Engineer: The target is phosphopantetheine adenylyltransferase from Nitrosopumilus ureiphilus: MSKFSLVAMGGTFDIIHKGHLTLLSNAFDISDKVIIGLTSDELAEKKGKLPLHKYEKRLENLTTILLKKYPSNSFQISKLNNDFGPAVLEKKVQALVVSDETSNQGNILNKLRAEKNLPPVQIITVPMFLAKDGKRISTTRIKNSEIDIEGNSLSIDK

The starting minibinder is: QPFFDFDDSEDPRVRRRIRRQVFEIIEDRLAENGRELDEEGRRLMDALRRAFDNGDFDRAFELFRELMRALQ

Modelled complex:
Amino acid sequence: MSKFSLVAMGGTFDIIHKGHLTLLSNAFDISDKVIIGLTSDELAEKKGKLPLHKYEKRLENLTTILLKKYPSNSFQISKLNNDFGPAVLEKKVQALVVSDETSNQGNILNKLRAEKNLPPVQIITVPMFLAKDGKRISTTRIKNSEIDIEGNSLSIDK
Amino acid sequence: QPFFDFDDSEDPRVRRRIRRQVFEIIEDRLAENGRELDEEGRRLMDALRRAFDNGDFDRAFELFRELMRALQ
Repeated sequence: MSKFSLVAMGGTFDIIHKGHLTLLSNAFDISDKVIIGLTSDELAEKKGKLPLHKYEKRLENLTTILLKKYPSNSFQISKLNNDFGPAVLEKKVQALVVSDETSNQGNILNKLRAEKNLPPVQIITVPMFLAKDGKRISTTRIKNSEIDIEGNSLSIDK
Repeated sequence: QPFFDFDDSEDPRVRRRIRRQVFEIIEDRLAENGRELDEEGRRLMDALRRAFDNGDFDRAFELFRELMRALQ
């Protein structure tokens, strides 16, 4: 039996890589259901991100990976137009799964939940899956052809 | 209201591609196991097709999970 009934996580999921899969696996391991907040194109632009894929493609890619790699797990994808969508402010959400880089999001969420008289969520920090060179996997490094989506170093063009 | 919200996209091509992926995944699992669906599995497949035809993706994904558990 899972520790939680419902946990939340979020992201842009532009180029899905091993770091994203590590977060997803950890979330499904601890919960019966996971709500995944997927940033709108507008929110990504507001935050200074430049995703390669529009929301609809990111939604399709994420859904396909969830169905292929987590076929027995229950999920919901919710569009995020703000840092936290209405789904993560539901009373039933018990935990927020974050990475080391995003762990402050849990504190921000709990302040917002307190303002709305909601119980705090537990913040579950998943250690970053590291690339072969010992550094984190990031979309920027993949876009710059430093690593592939599995974290393997690429033949570096010079 | 809905736990899975493809209506935000309003793009029927995304819905068609997701439907195609669901059936591809099921067929791949059957081929891996060297199996054919039994009567209950065929009934679940028919229900899955109807859920997609009705645009009820929440129900479709529920049926998909039920099928995939049965094929484990």

All structures and outcomes here are computed predictions, not laboratory measurements.

What happens to binding when the binder carries F3→V and F61→V?

Analyst: It probably deteriorates sharply. The binder's loop residue F3 rests against target Q76, and F61, in helix 3, against target T63, L67 and F75. The variant has no reliable bound position. Valine may be too small for F61's largely nonpolar patch, but the two replacements aren't separated here.

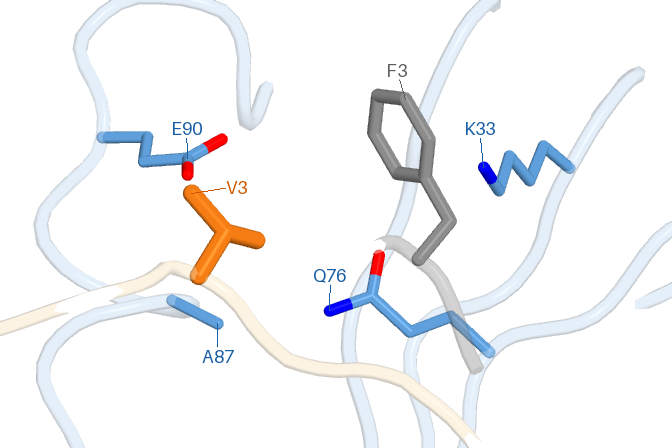
F3→V overlaid on the earlier pose near target Q76 and A87, with the old side chain gray, the new orange and target residues blue. The close-ups each come from a single predicted structure, whose polar contacts are dashed; the text follows the consensus of the predictions, so the two can differ.

Engineer: Would a design with R29→E and F61→I bind less well than the incumbent, our starting design?

Analyst: Yes, far less well in the prediction. Binder R29, in helix 1, only grazes target P71, whereas F61 is well engaged. No convincing complex emerges. Losing the aromatic ring is again a suspect, though the charge reversal could contribute.

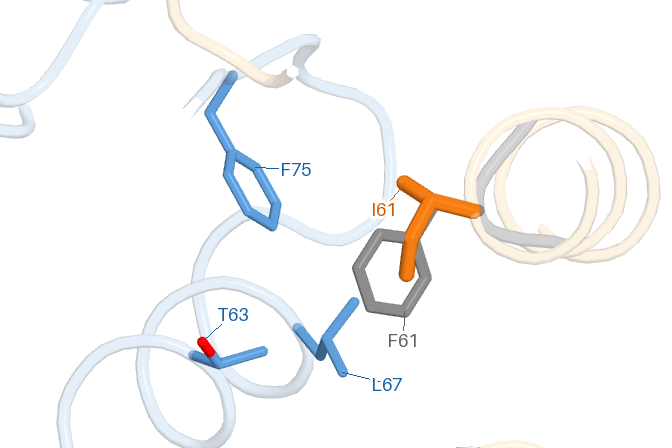
F61→I overlaid on the earlier pose, beside target T63, L67 and F75.

Engineer: So if I introduce F3→V and D8→Q, does binding go down?

Analyst: No, predicted binding goes up, and this becomes the incumbent. Binder V3 keeps the contact with target Q76 and adds a backbone-to-backbone hydrogen bond with target I77, a strand residue. Binder Q8 gives up D8's faint contact with target K79, while binder D5 gains a hydrogen bond to target Y55. Valine's preference for extended backbones may help, but neither replacement is isolated.

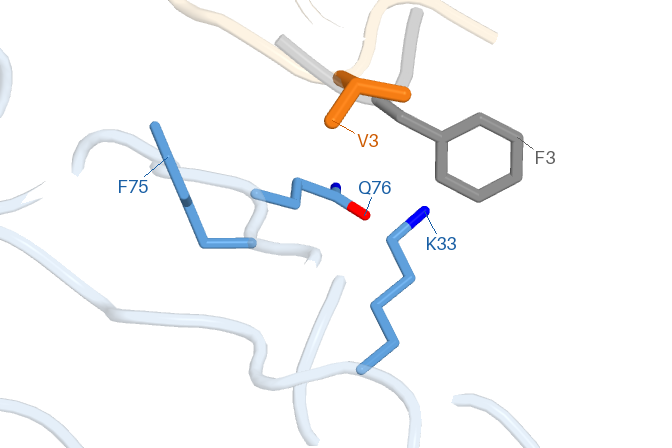
F3→V with target K33, F75 and Q76.

Engineer: For Q1→E, which way does binding move?

Analyst: Downward, by prediction. Neither residue at the binder's tip holds a steady contact, yet binder V3 leaves target Q76 and binder D5 loses its bond to target Y55. The contacts don't reveal how the effect travels.

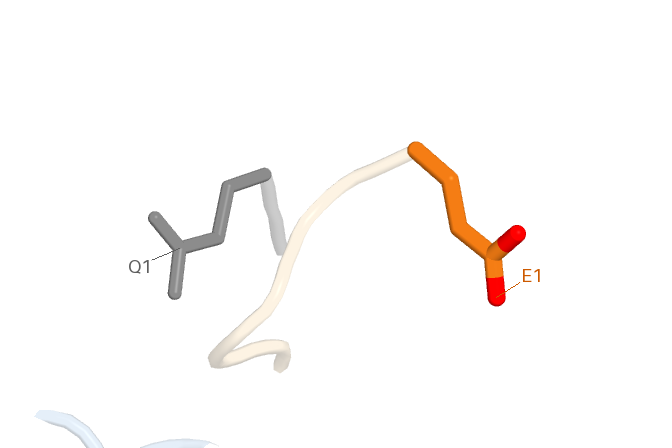
Q1→E, with the old binder overlaid on the new pose.

Engineer: Would you keep R65→M or drop it?

Analyst: Drop it; predicted binding suffers badly. In helix 3, binder R65 lies along target S72, N73 and S74. With methionine, the binder cannot be placed confidently. A long nonpolar chain may suit that polar stretch poorly.

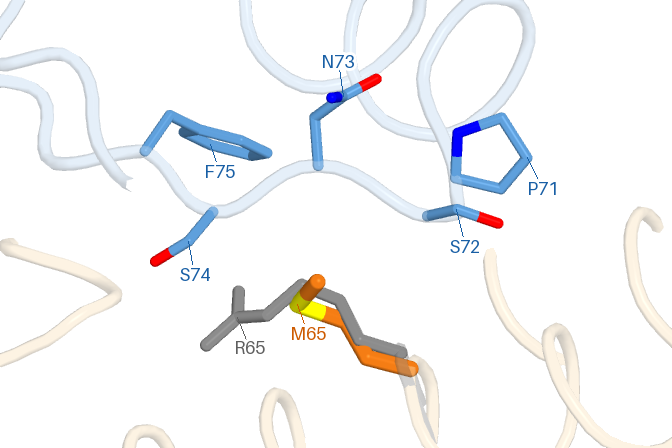
R65→M beside target S72, N73 and S74.

Engineer: How does V22→L with R65→F fare against the incumbent?

Analyst: It is predicted to fare much worse. Binder V22, in helix 1, just brushes target L67, and R65 covers the polar stretch. The variant finds no dependable fit. Either larger leucine or a rigid ring could crowd the interface.

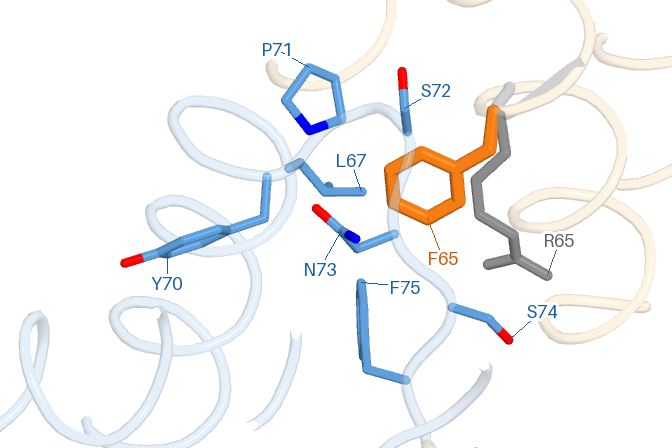
R65→F overlaid on the earlier pose, near target P71 through F75.

Engineer: What does I25→F do to binding?

Analyst: It probably weakens it greatly. Binder I25, in helix 1, nestles against target L67 and K68, and phenylalanine leaves no trustworthy pose. Both are hydrophobic, so size and shape seem to matter.

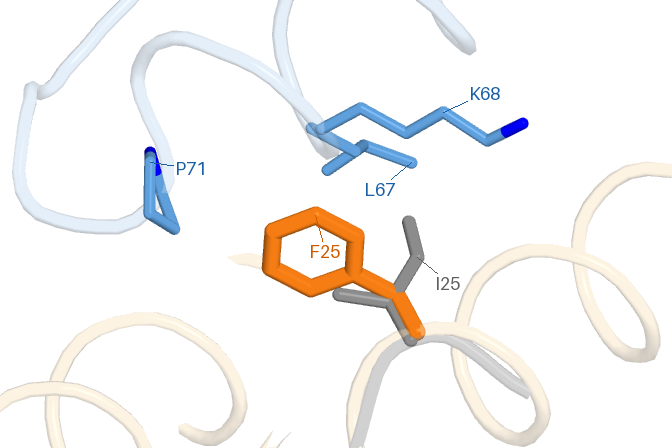
I25→F overlaid on the earlier pose, by target L67, K68 and P71.

Engineer: Would Q21→E with F64→L bind less well than the incumbent?

Analyst: Yes, the expected loss is large. Binder Q21, in helix 1, meets target T64, and binder F64, in helix 3, covers target L67 and P71. The variant's placement is uncertain. A new negative charge near target E60, or the loss of a broad ring against proline, could be responsible.

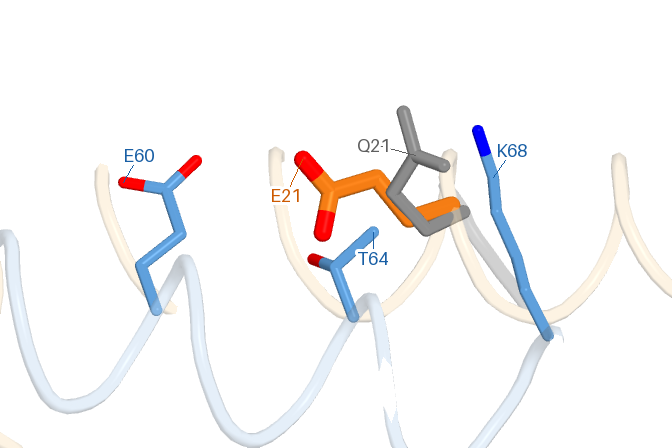
Q21→E overlaid on the earlier pose, near target E60, T64 and K68.

Engineer: If I introduce R65→I, does binding drop?

Analyst: Yes, modelled binding drops steeply. Arginine's contacts with target S72 through S74 give way to no credible docking. As with methionine, hydrophobic bulk seems unwelcome there.

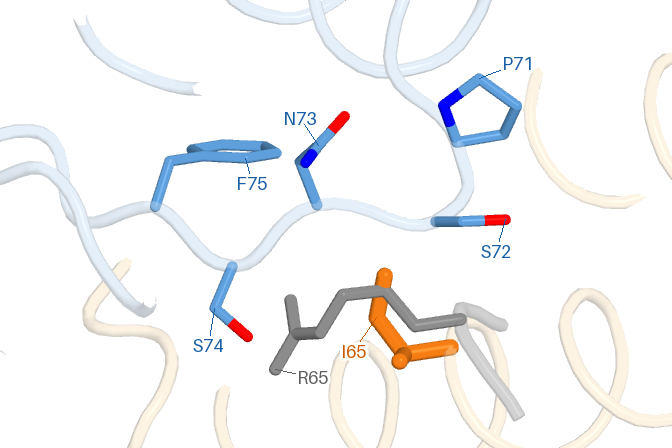
R65→I alongside target P71 through F75.

Engineer: In which direction do F64→Y and R65→Q together move binding?

Analyst: Far downward, as computed. Binder Y64 still touches target L67 and hydrogen-bonds to its backbone, but loses target P71. Binder Q65 bonds to that proline's backbone instead of lying along target S72 through S74. The pose shifts, bringing binder V14 against target E56, while binder V3, D5 and F6 lose contacts with target Q76, Y55 and L59. The new bonds apparently don't repay those losses.

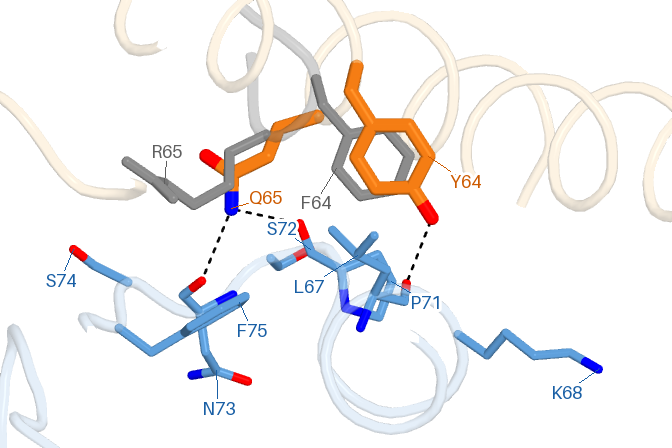
F64→Y and R65→Q with target L67, P71 and S72.

Engineer: Keep or drop D58→Q?

Analyst: Keep it; predicted binding improves, making this the incumbent. Neither residue at this helix 3 position steadily touches the target, so the effect looks indirect. The binder's opening loop changes its grip: D7 hydrogen-bonds to target Y55 and pairs backbones with target I77, while binder V3, D5 and F6 release target Q76, Y55 and L59.

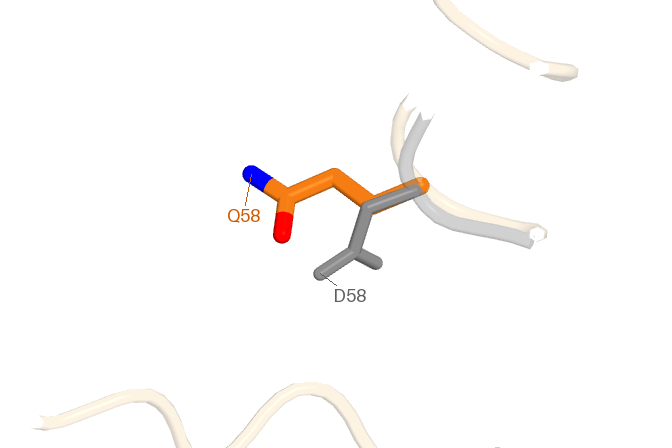
D58→Q on the binder.

Engineer: Briefly, how does F64→Y fare alone?

Analyst: Worse, in the prediction. Tyrosine retains phenylalanine's packing against target L67 and P71 and adds a hydrogen bond to the L67 backbone, so the contacts don't explain the decline. Stripping water from the hydroxyl may cost more than the bond returns.

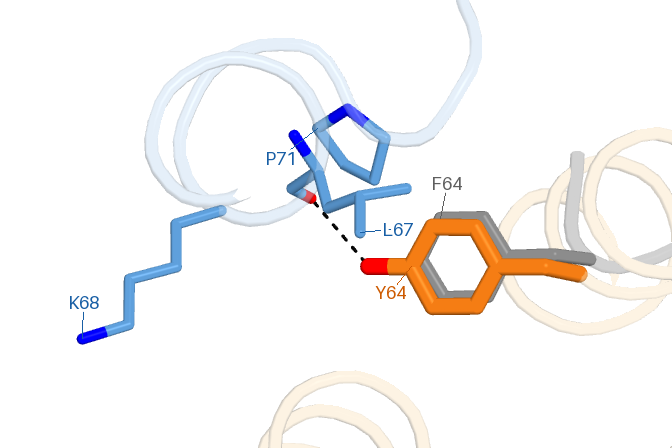
F64→Y beside target L67, K68 and P71.

Engineer: What happens when the binder carries R65→A?

Analyst: Binding probably stays level, and the incumbent remains. Alanine only skims target P71, S72 and N73. Binder Q21 gains a hydrogen bond to target T64 and binder V22 settles against target L67, while binder R17 loses its packing on target E60. Arginine thus looks dispensable here. The earlier replacements may have suffered from what they added, although they also lacked Q58.

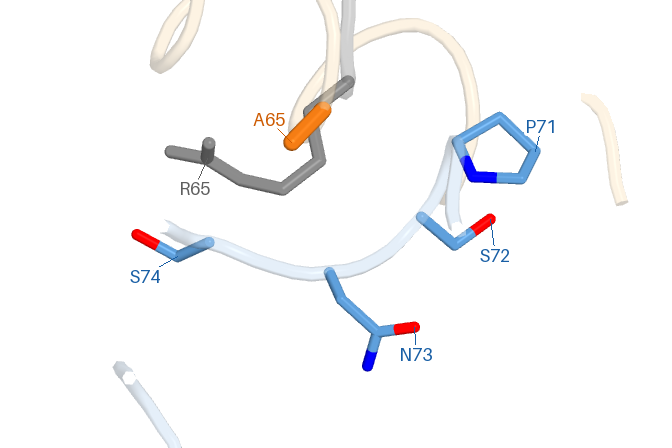
R65→A near target P71 through S74.

Engineer: Would F4→S with D5→A bind less well?

Analyst: No, it is expected to bind better, and it becomes the incumbent. In the binder's loop, F4 has no steady contact beforehand, and S4 lightly touches target Q76 and I77. Where D5 merely grazes those residues, A5 tucks against target L59, I77 and S78 and pairs backbones with I77.

The pose shifts. Binder P2 and V3 make backbone hydrogen bonds to target Q76 and S78 respectively, P2 meets target A87, and binder D7 loses its bonds to target Y55 and I77. Together, the smaller side chains may let the loop lie closer along the target's strand.

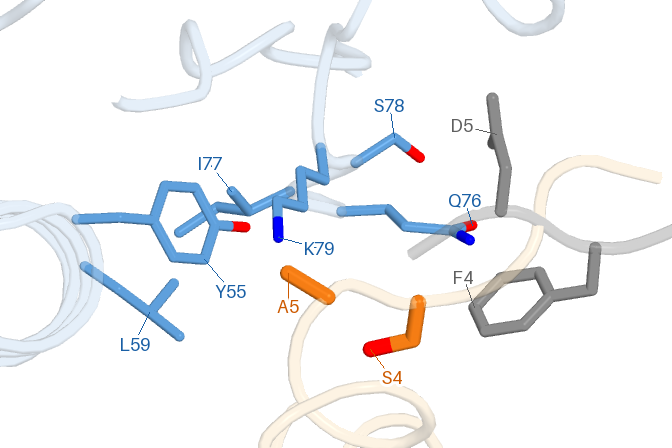
F4→S and D5→A near target L59, Q76, I77 and S78, with the old binder overlaid on the new pose.

Engineer: So with Q58→D and R65→K, does binding go down?

Analyst: Yes, predicted binding falls sharply. In the incumbent, binder Q58 now hydrogen-bonds to target F75's backbone and leans on target Q76, while binder R65 still lines target S72 through S74. The variant has no reliable pose. Shorter, charged aspartate plausibly forfeits glutamine's contacts, but lysine may share the blame.

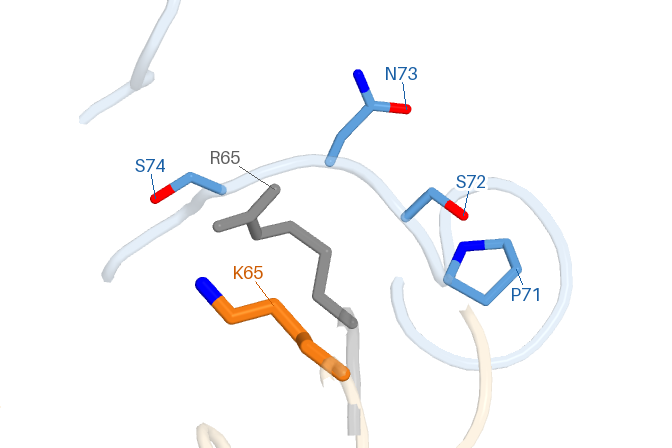
R65→K with target S72, N73 and S74.

Engineer: For F6→H with V14→A, what is the direction of any change?

Analyst: Essentially no change is predicted, so the incumbent stays. In the binder's loop, H6 preserves F6's contacts with target L59 and T63, adds target I77 and hydrogen-bonds to T63. In helix 1, A14 scarcely reaches target E60, which V14 presses against, and binder I18 loses that contact too. Gains and losses may cancel.

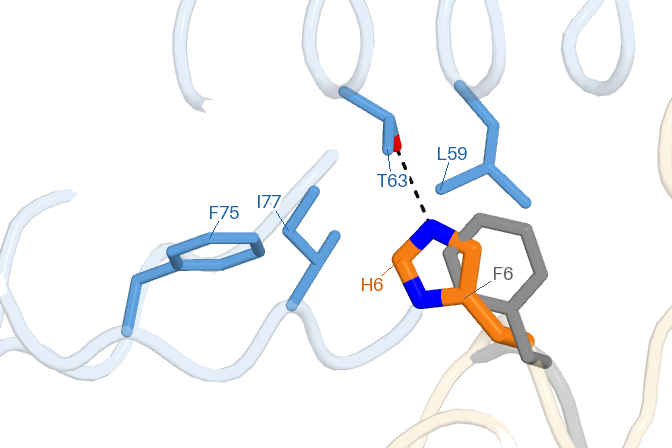
F6→H among target L59, T63, F75 and I77.

Engineer: Would you keep I25→Q with E62→I?

Analyst: Drop it; computed binding suffers greatly. Binder E62, in helix 3, has no steady contact, whereas I25 sits against target L67 and K68. No convincing complex remains. Polar glutamine against leucine is the likelier problem, though it isn't isolated.

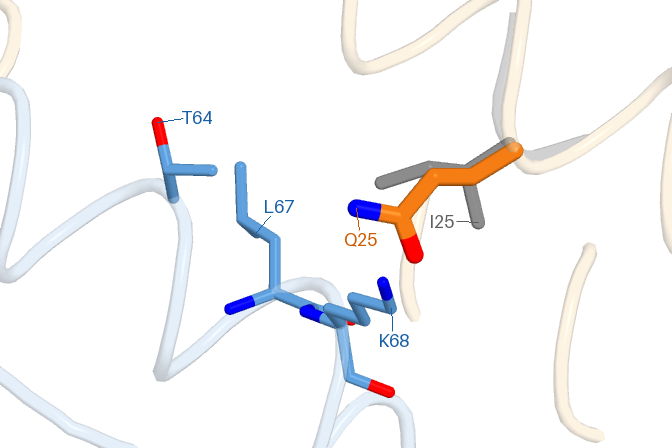
I25→Q near target T64, L67 and K68.

Engineer: Which design is best overall?

Analyst: The one carrying F3→V, F4→S, D5→A, D8→Q and D58→Q. Its interface is confidently modelled, and it is predicted to bind far better than the start.

Its sequence is: QPVSAFDQSEDPRVRRRIRRQVFEIIEDRLAENGRELDEEGRRLMDALRRAFDNGDFQRAFELFRELMRALQ

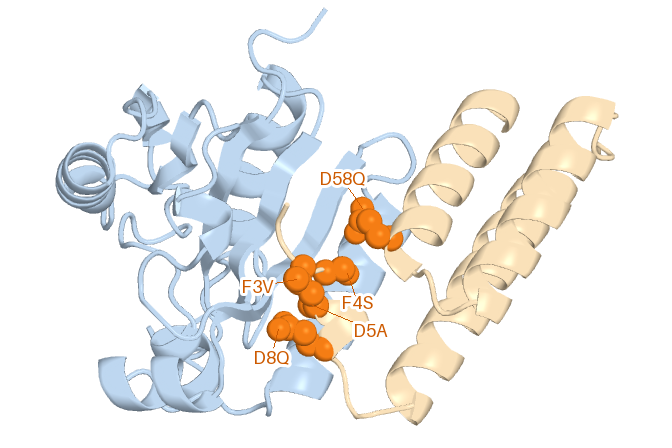
The final complex, with the target pale blue, the binder pale orange and side chains that differ from the start as orange spheres.

Engineer: What does this target want from a binder?

Analyst: The predictions favor an opening loop that hydrogen-bonds through its backbone along target Q76 to S78, with compact residues at binder positions 3 to 5. They also favor hydrophobic cover around target T63, L67, P71 and F75, supplied by isoleucine at binder position 25 and phenylalanines at 61 and 64. Every design altering those three loses ground, although 61 is never changed alone.

Around that core, glutamine is preferred to aspartate at binder position 58. Binder R17 forms a salt bridge with target E60 and binder Q21 hydrogen-bonds to target T64, though neither is tested separately. Binder position 65 accepts arginine or, in the one setting tried, alanine.

The predictions argue against bulky hydrophobic residues at binder position 65, phenylalanine at 25, tyrosine at 64 and glutamate at 1, and against assuming that an extra hydrogen bond makes a better interface.